# A nanobody interface with glycine cleavage system H protein

The target is glycine cleavage system H protein from Hyphomicrobium, and the binder is a nanobody (VHH).

Target sequence: MPSSLSDEIGFHPCHLWVRRCSEPGEAHVGLSDFAQKQLGKIMYVDLPQTGTSIEADIPFGTVESFKVVSELLAPVSGVVVDVNGSLKGQANLLNDDCYGAGWLVRIRVDENADLSPLLTADAYMQMLGAKAR

Starting nanobody sequence: ELQLVESGGGLVQAGGSLTVSCAASGFTISTNTVGWSRQAPGKERELVAMILASGRTVYADTVEGRFTISRDNAKNTLYLQMNSLKPEDTAMYYCVALRRPPGSSRGLGNVYWGQGTQVTVSG

Structure prediction before any mutation:
């Protein structure tokens, strides 16, 4: 069984991804490639402080592009344990490296969090209709 | 067995309205993320509207303010009310659903969709 990016990464239908960290119970959260393309050039992101609780499907921040301001809906419930400080000076990381350096927050996922909304990468791409194969 | 059957498509003049529906069987609409996707000729599929598992609704920018997604839990049926229709709304409209196998420890789910219903906007 591969431990590739797709095995550990889950996609929420509102276009945020969740990837498990090596630290048990923690995960990074970021924008999918589809989301950053739809937004266009991202100018700013407003994220909560560490220690903030976020709840699935409730806004936890905002992202602003030259076209639109969009709410960031939490893909799972948890507590923010880290915020990507690089984004303050390099919001373009959300466009240029959305699955890597462009992560938004790291969270401790609630033990009772509902993970059922998260899709495999293949299922997510099929949902978008952009499957290459 | 999960099935999604769309109906209500047809020909409508620009500026008009149409409602499409999706009857679901094999799972419960009220507790799952469900929605509508569309595919215009020669284009990729586009997500149009969704009702998240939480009940929150989300719309694509291209239809926000004109389309309304809803459901009837007693009939296990999903709806899309389309107002102020434009020729660019012409597409095959697909009902989509996210489903997790009950009791699966593997975590992530799959997407299911129906065969679609054609909406054609003339003008």
């Amino acid at each position: 069984m591969p431990s590739s990016l797709s095995d550990e990464i889950g996609f929420h239908p509102c276009h945020l991804w969740v990837r498990r960290c090596s630290e048990p119970g923690e995960a990074h959260v970021g924008l999918s490639d589809f989301a950053q393309k739809q937004l266009g050039k991202i100018m700013y992101v407003d994220l909560p402080q560490t220690g903030t609780s976020i709840e699935a499907d409730i806004p936890f921040g905002t992202v602003e592009s030259f076209k639109v301001v969009s709410e960031l809906l939490a893909p799972v419930s948890g507590v923010v344990v880290d915020v990507n400080g690089s984004l303050k000076g390099q919001a373009n990381l959300l466009n240029d490296d959305c699955y890597g350096a462009g992560w938004l927050v790291r969270i401790r996922v609630d033990e009772n969090a509902d993970l059922s909304p998260l899709l495999t990468a293949d299922a997510y791409m099929q949902m978008l209709g952009a499957k290459a194969r | 067995e999960l099935q999604l059957v769309e109906s209500g498509g047809g020909l409508v003049q620009a500026g008009g309205s149409l409602t499409v529906s999706c009857a679901a069987s094999g799972f419960t609409i009220s507790t799952n993320t469900v929605g509508w996707s569309r595919q215009a000729p020669g284009k990729e599929r586009e997500l149009v509207a969704m009702i998240l598992a939480s009940g929150r609704t989300v719309y694509a920018d291209t239809v926000e303010g004109r389309f309304t997604i809803s459901r009837d839990n007693a009939k296990n049926t999903l709806y899309l009310q389309m107002n102020s229709l434009k020729p660019e709304d012409t597409a095959m409209y697909y009902c989509v659903a996210l489903r997790r196998p009950p009791g699966s420890s593997r975590g992530l789910g799959n997407v299911y969709w129906g065969q679609g219903t054609q909406v054609t906007v003339s003008g």

The site combines target residues around H12, P13 and C14, a patch containing D57 and E71, and a loop that runs from D114 through T120 toward a helix bearing A123 and M127. In the starting design, the nanobody's CDR2 covers P13 and D57, its CDR3 lies along the loop, and its framework residue L47 rests on target M127. Numbering is sequential along each chain and follows no antibody convention.

All structures and effects on binding described here are computed, and none has been measured. Each mutant makes one substitution in the current lead, the best design up to that point, and is compared with it. Substitutions are always in the nanobody.

## CDR3 along the target loop

N110V, in CDR3, is computed to be neutral, so the starting design remains the current lead. Asparagine only grazes target L119 and A123, and valine does the same. The position seems too loosely engaged for a switch from polar to hydrophobic to matter.

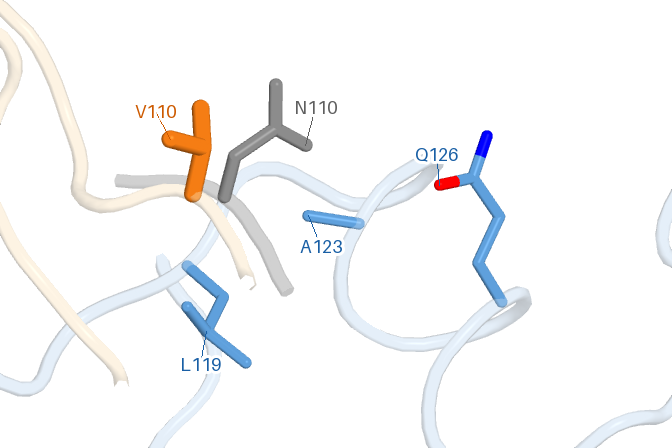
N110V is shown with the old side chain in gray, the new one in orange, and target L119, A123 and Q126 in blue. The close-ups each come from a single predicted structure, whose polar contacts are dashed; some don't hold up in repeat predictions, and the text doesn't count them.

One residue earlier, G109S outperforms the starting design in silico and becomes the current lead. Glycine makes a backbone-to-backbone hydrogen bond with target L118. Serine keeps it, pairs with the backbone of target T120 as well, and uses its hydroxyl to bond to the backbone of target S116. A small polar side chain plausibly helps fasten the two loops together. Elsewhere, binder R100 gains a salt bridge with target D114, while binder R56 loses its bridge to target E71.

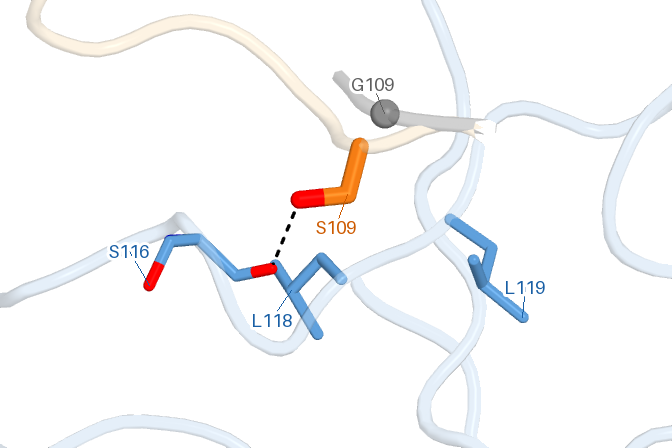
G109S is shown beside target S116, L118 and L119.

S109N underperforms the current lead by a wide margin in silico, and serine stays. Whereas serine bonds to the backbone of target S116, L118 and T120, the asparagine mutant cannot be placed reliably on the target. Its amide can also form hydrogen bonds, but may be too large to do so where the backbones run this close.

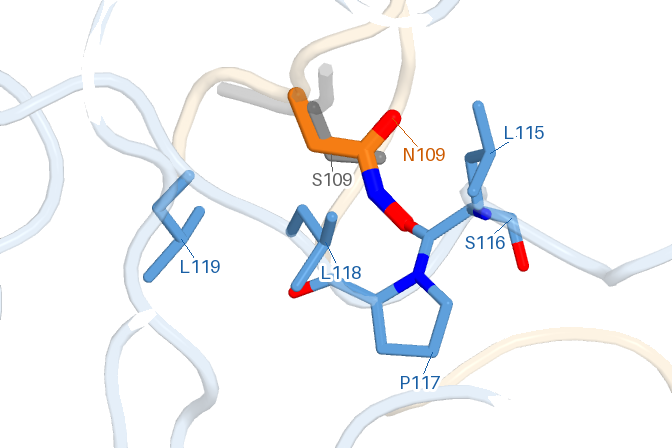
S109N is shown with the target stretch from L115 to L119.

## The surface around target P117 and L119

In CDR2, A53L is computed to be favorable and is carried forward. Alanine scarcely reaches target D57 and P117, while leucine packs against P117. A proline ring offers a nonpolar surface even in a loop, and the longer side chain probably benefits from covering it.

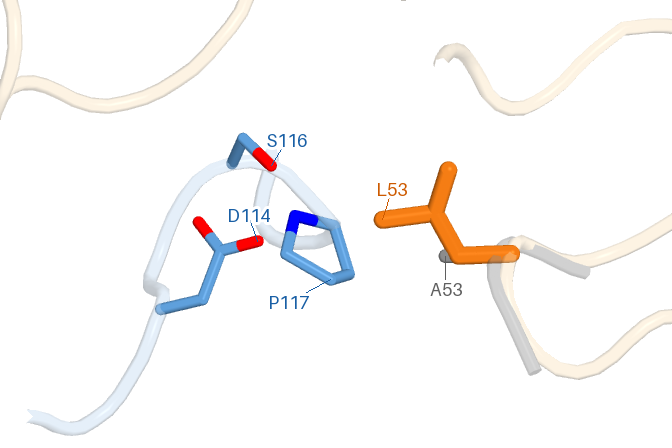
A53L is shown near target D114, S116 and P117.

Back in CDR3, S109Y is computed to be strongly unfavorable and is set aside. The mutant has no dependable modelled position, so there are no new contacts to compare with serine's hydrogen bonds. A reasonable inference is that an aromatic ring cannot fit between the paired loops.

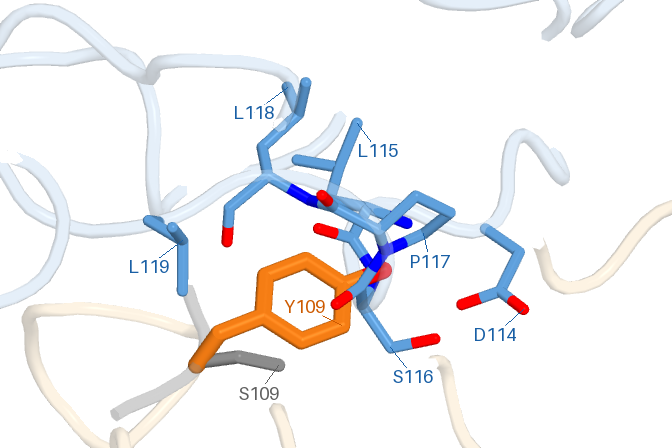
S109Y is laid onto the earlier design's pose, beside target residues D114 to L119.

The neighboring substitution L108F performs about as well as the current lead in silico, and leucine is kept. Leucine lies against target S4, G10, L118, L119 and T120. Phenylalanine gives up S4, retains the others and reaches target I9 and L115, while binder W113 loses contact with target M127. There appears to be room for a ring here, with no net benefit from it.

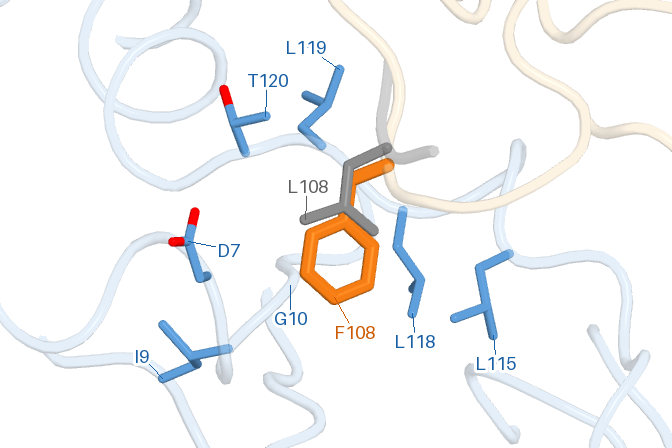
L108F is shown among target I9, G10, L115, L118, L119 and T120.

L98F, near the start of CDR3, outperforms the current lead in silico and joins G109S and A53L. Leucine contacts target P13 and L119, and phenylalanine holds both while extending to M127 on the target helix. These residues form a hydrophobic patch, which the broader aromatic side chain probably covers more completely.

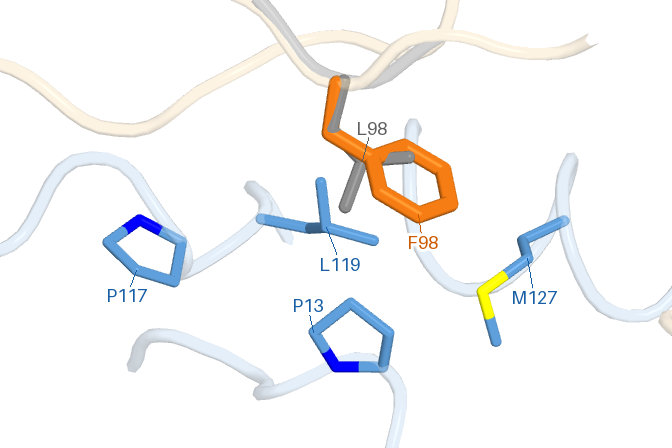
L98F is shown with target P13, P117, L119 and M127.

## The CDR2 and CDR3 contact surfaces

In silico, the CDR2 substitution L52Q underperforms badly, leaving the current lead unchanged. Leucine sits against target H12, C14 and D57, all of which glutamine merely brushes, and binder S54 loses a backbone hydrogen bond to D57. New contacts from binder R106 to target S4, and from binder L108 to target S6 and E8, do not compensate. Leucine's compact nonpolar shape likely seats CDR2 in a way that a flexible amide does not.

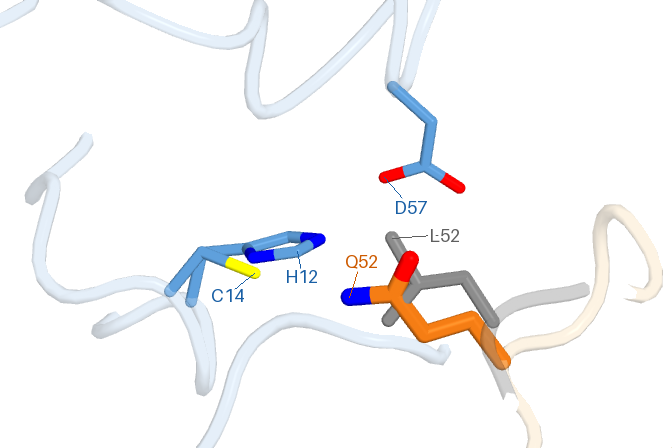
L52Q is shown facing target H12, C14 and D57.

S109K, in CDR3, is computed to be highly unfavorable and is not adopted. The modelled complex becomes too uncertain to say what replaces serine's bonds to the target loop. Lysine is long and charged, so crowding is again plausible, perhaps with an added cost for burying the charge.

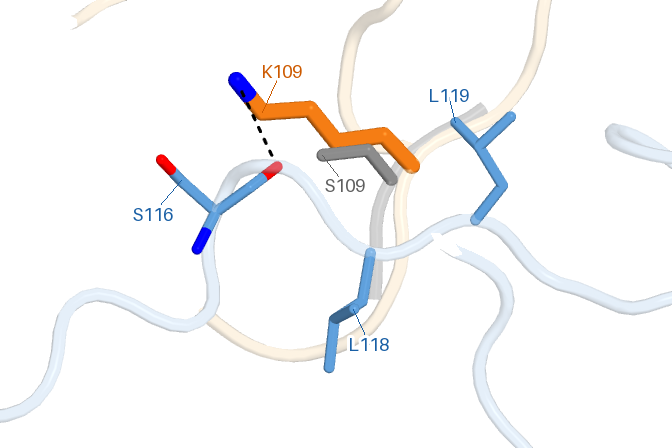
S109K is shown next to target S116, L118 and L119.

With L108Y, the computed result is essentially unchanged, and the current lead keeps leucine. Tyrosine preserves leucine's contacts with target G10, L118, L119 and T120, adds packing against target S6 and L115, and hydrogen bonds to the backbone of target S6 and E8. Extra contacts need not improve a design: these hydrogen bonds may simply replace ones the same groups would make with water.

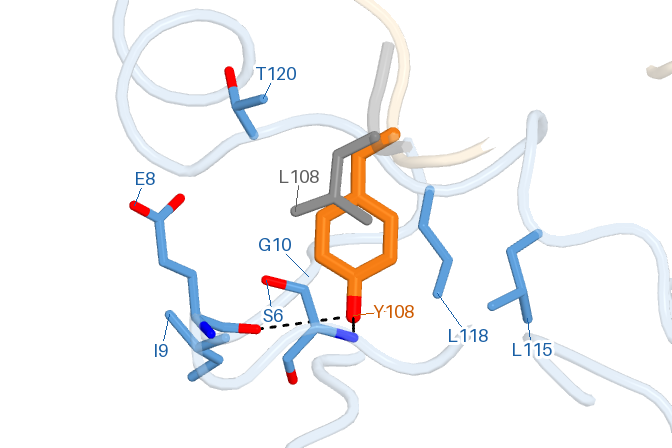
L108Y is shown among target S6, E8, G10, L115, L118 and T120.

L53I, in CDR2, markedly underperforms in silico, so leucine remains. Both isomers pack against target P117, and that shared contact does not explain the gap. Nearby, binder R56 loses a hydrogen bond to the backbone of target D57. Isoleucine branches closer to the main chain and might disturb the shape of CDR2, though this is conjecture.

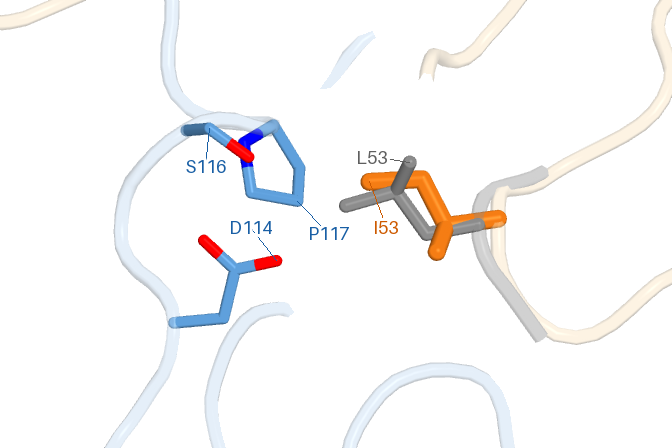
L53I is shown beside target D114, S116 and P117.

At the adjacent position, S54R ties with the current lead in silico and is not carried forward. Serine packs against target D57 and makes both side-chain and backbone hydrogen bonds to it. Arginine keeps the packing and the backbone bond, but exchanges the side-chain bond for a salt bridge with target E55 and contact with target A56. Binder R56 also gains contact with target P59. The two ways of engaging this acidic patch seem roughly equivalent.

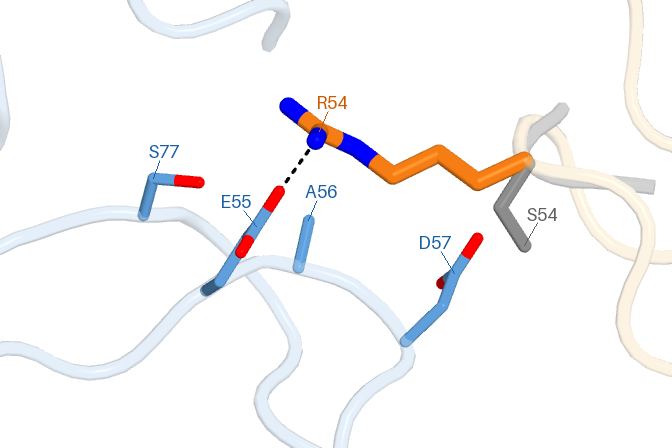
S54R is shown with target E55, A56, D57 and S77.

## CDR1 and CDR2 beside target P117

T33V, in CDR1, is computed to be favorable, and this mutant becomes the current lead. Threonine makes only glancing contact with target P117, whereas valine packs against it. The side chains have nearly the same shape, with a methyl replacing a hydroxyl, which suggests that the gain comes from presenting a nonpolar surface to the proline ring.

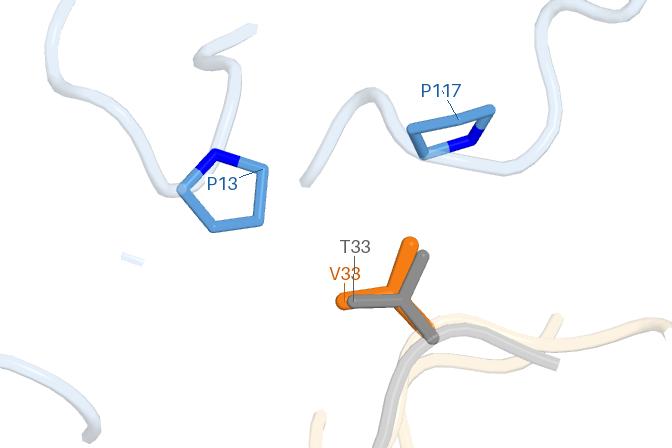
T33V is shown near target P13 and P117.

The CDR2 mutant L53S greatly underperforms in silico and is dropped. In the current lead, leucine rests on target D114 and P117, but serine hardly reaches either of them or target D57. Together with alanine and isoleucine, this suggests that the position depends on both the reach and the particular shape of leucine.

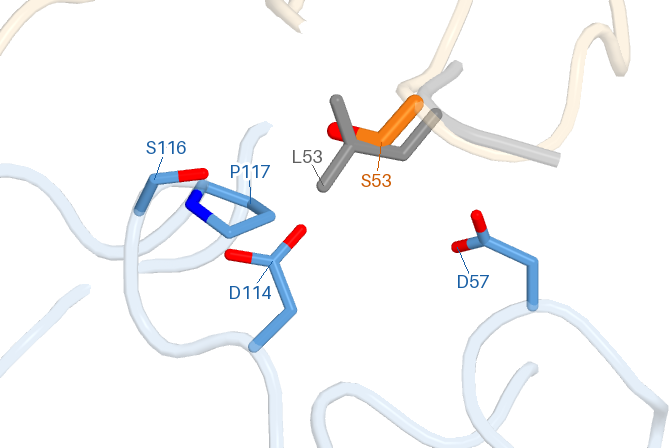
L53S is shown with target D57, D114, S116 and P117.

## CDR3 between the target loop and N terminus

S109Y, now made in a lead that also carries L98F and T33V, is again computed to be strongly unfavorable, and serine is retained. No trustworthy arrangement emerges in place of serine's bonds to target S116, L118 and T120. Better packing elsewhere apparently cannot offset a bulky residue here.

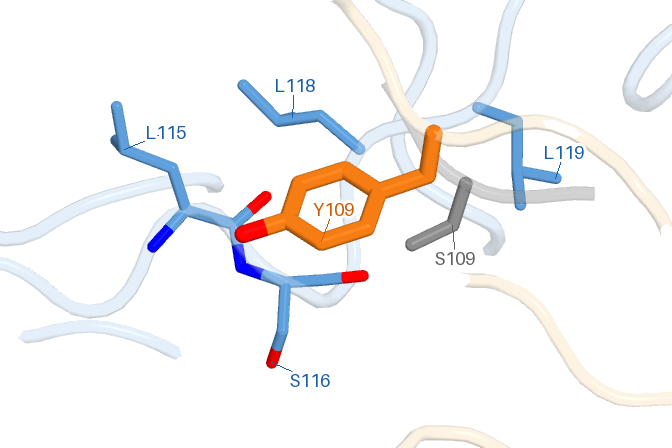
S109Y is shown beside target L115, S116, L118 and L119.

R106L, also in CDR3, underperforms severely in silico, so arginine stays. Arginine lies against target S4, while leucine only skims target E8, and binder V111 loses its contact with target Q126. A long, charged side chain may suit this polar N-terminal segment better, but the modest contact changes do not fully explain so large an effect.

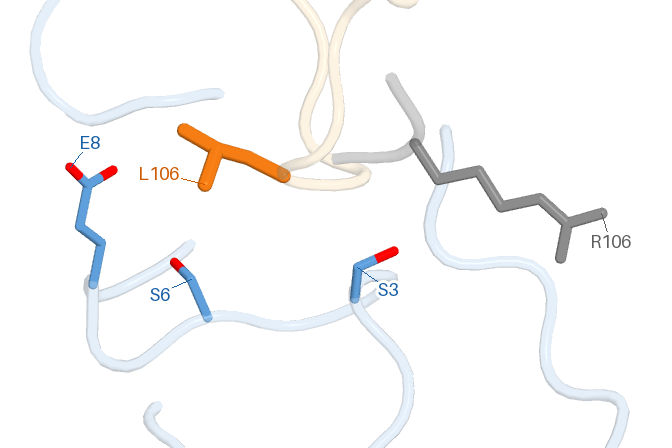
R106L is shown near target S3, S6 and E8, with the old binder laid onto the new pose.

S109P is computed to be very unfavorable, and the current lead stands. The mutant's placement is unresolved, so any explanation rests on chemistry. Proline lacks both the hydroxyl that serine directs at target S116 and a backbone NH to donate to the target loop. Its ring also restricts the main chain, which may prevent the loops from pairing.

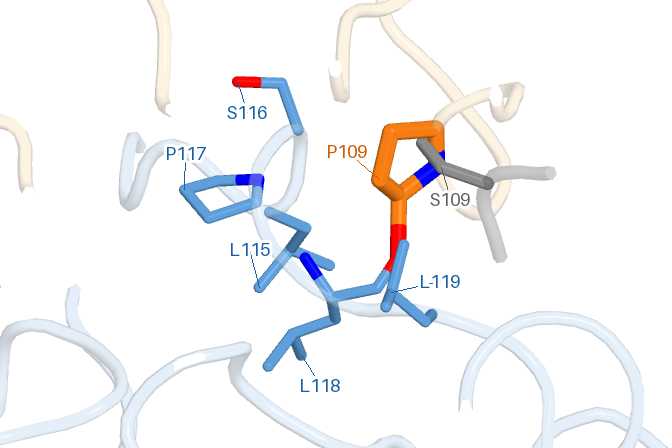
S109P is shown along target residues L115 to L119.

## The interface as a whole

The best design in the series carries T33V, A53L, L98F and G109S. It far outperforms the starting design in silico, and its interface is predicted with confidence.

Final nanobody sequence: ELQLVESGGGLVQAGGSLTVSCAASGFTISTNVVGWSRQAPGKERELVAMILLSGRTVYADTVEGRFTISRDNAKNTLYLQMNSLKPEDTAMYYCVAFRRPPGSSRGLSNVYWGQGTQVTVSG

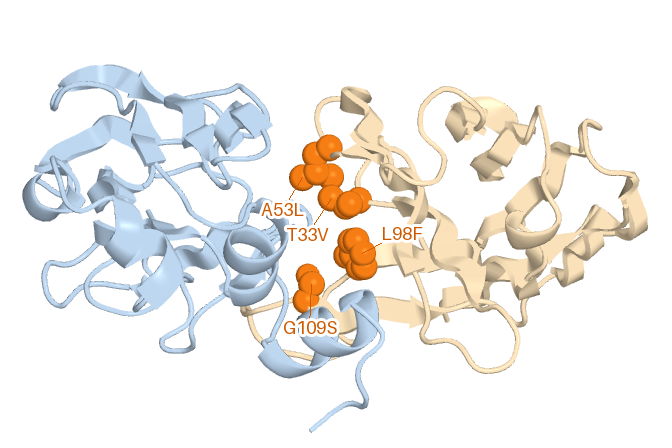
The final complex is shown with the target in pale blue, the binder in pale orange, and the side chains that differ from the start as orange spheres.

The predictions favor a binder whose CDR3 pairs closely with the target backbone at S116, L118 and T120. Serine at binder position 109 does this best among the residues tried. Glycine is tolerated, while asparagine, lysine, tyrosine and proline are choices to avoid.

Around that pairing, they favor well-fitted hydrophobic side chains: binder F98 across target P13, L119 and M127, binder V33 and L53 on target P117, and binder L52 against target H12, C14 and D57. There is more freedom at binder position 108, where leucine, phenylalanine and tyrosine perform alike, at 54, which accepts serine or arginine, and at 110, which accepts asparagine or valine.

The predictions argue against polar replacements such as L52Q and L53S, but a hydrophobic replacement is not automatically safe, as L53I and R106L show. They favor keeping leucine itself at binder position 53 and arginine at 106, and placing new nonpolar surface where it can reach the target's P117 or its P13, L119 and M127 patch.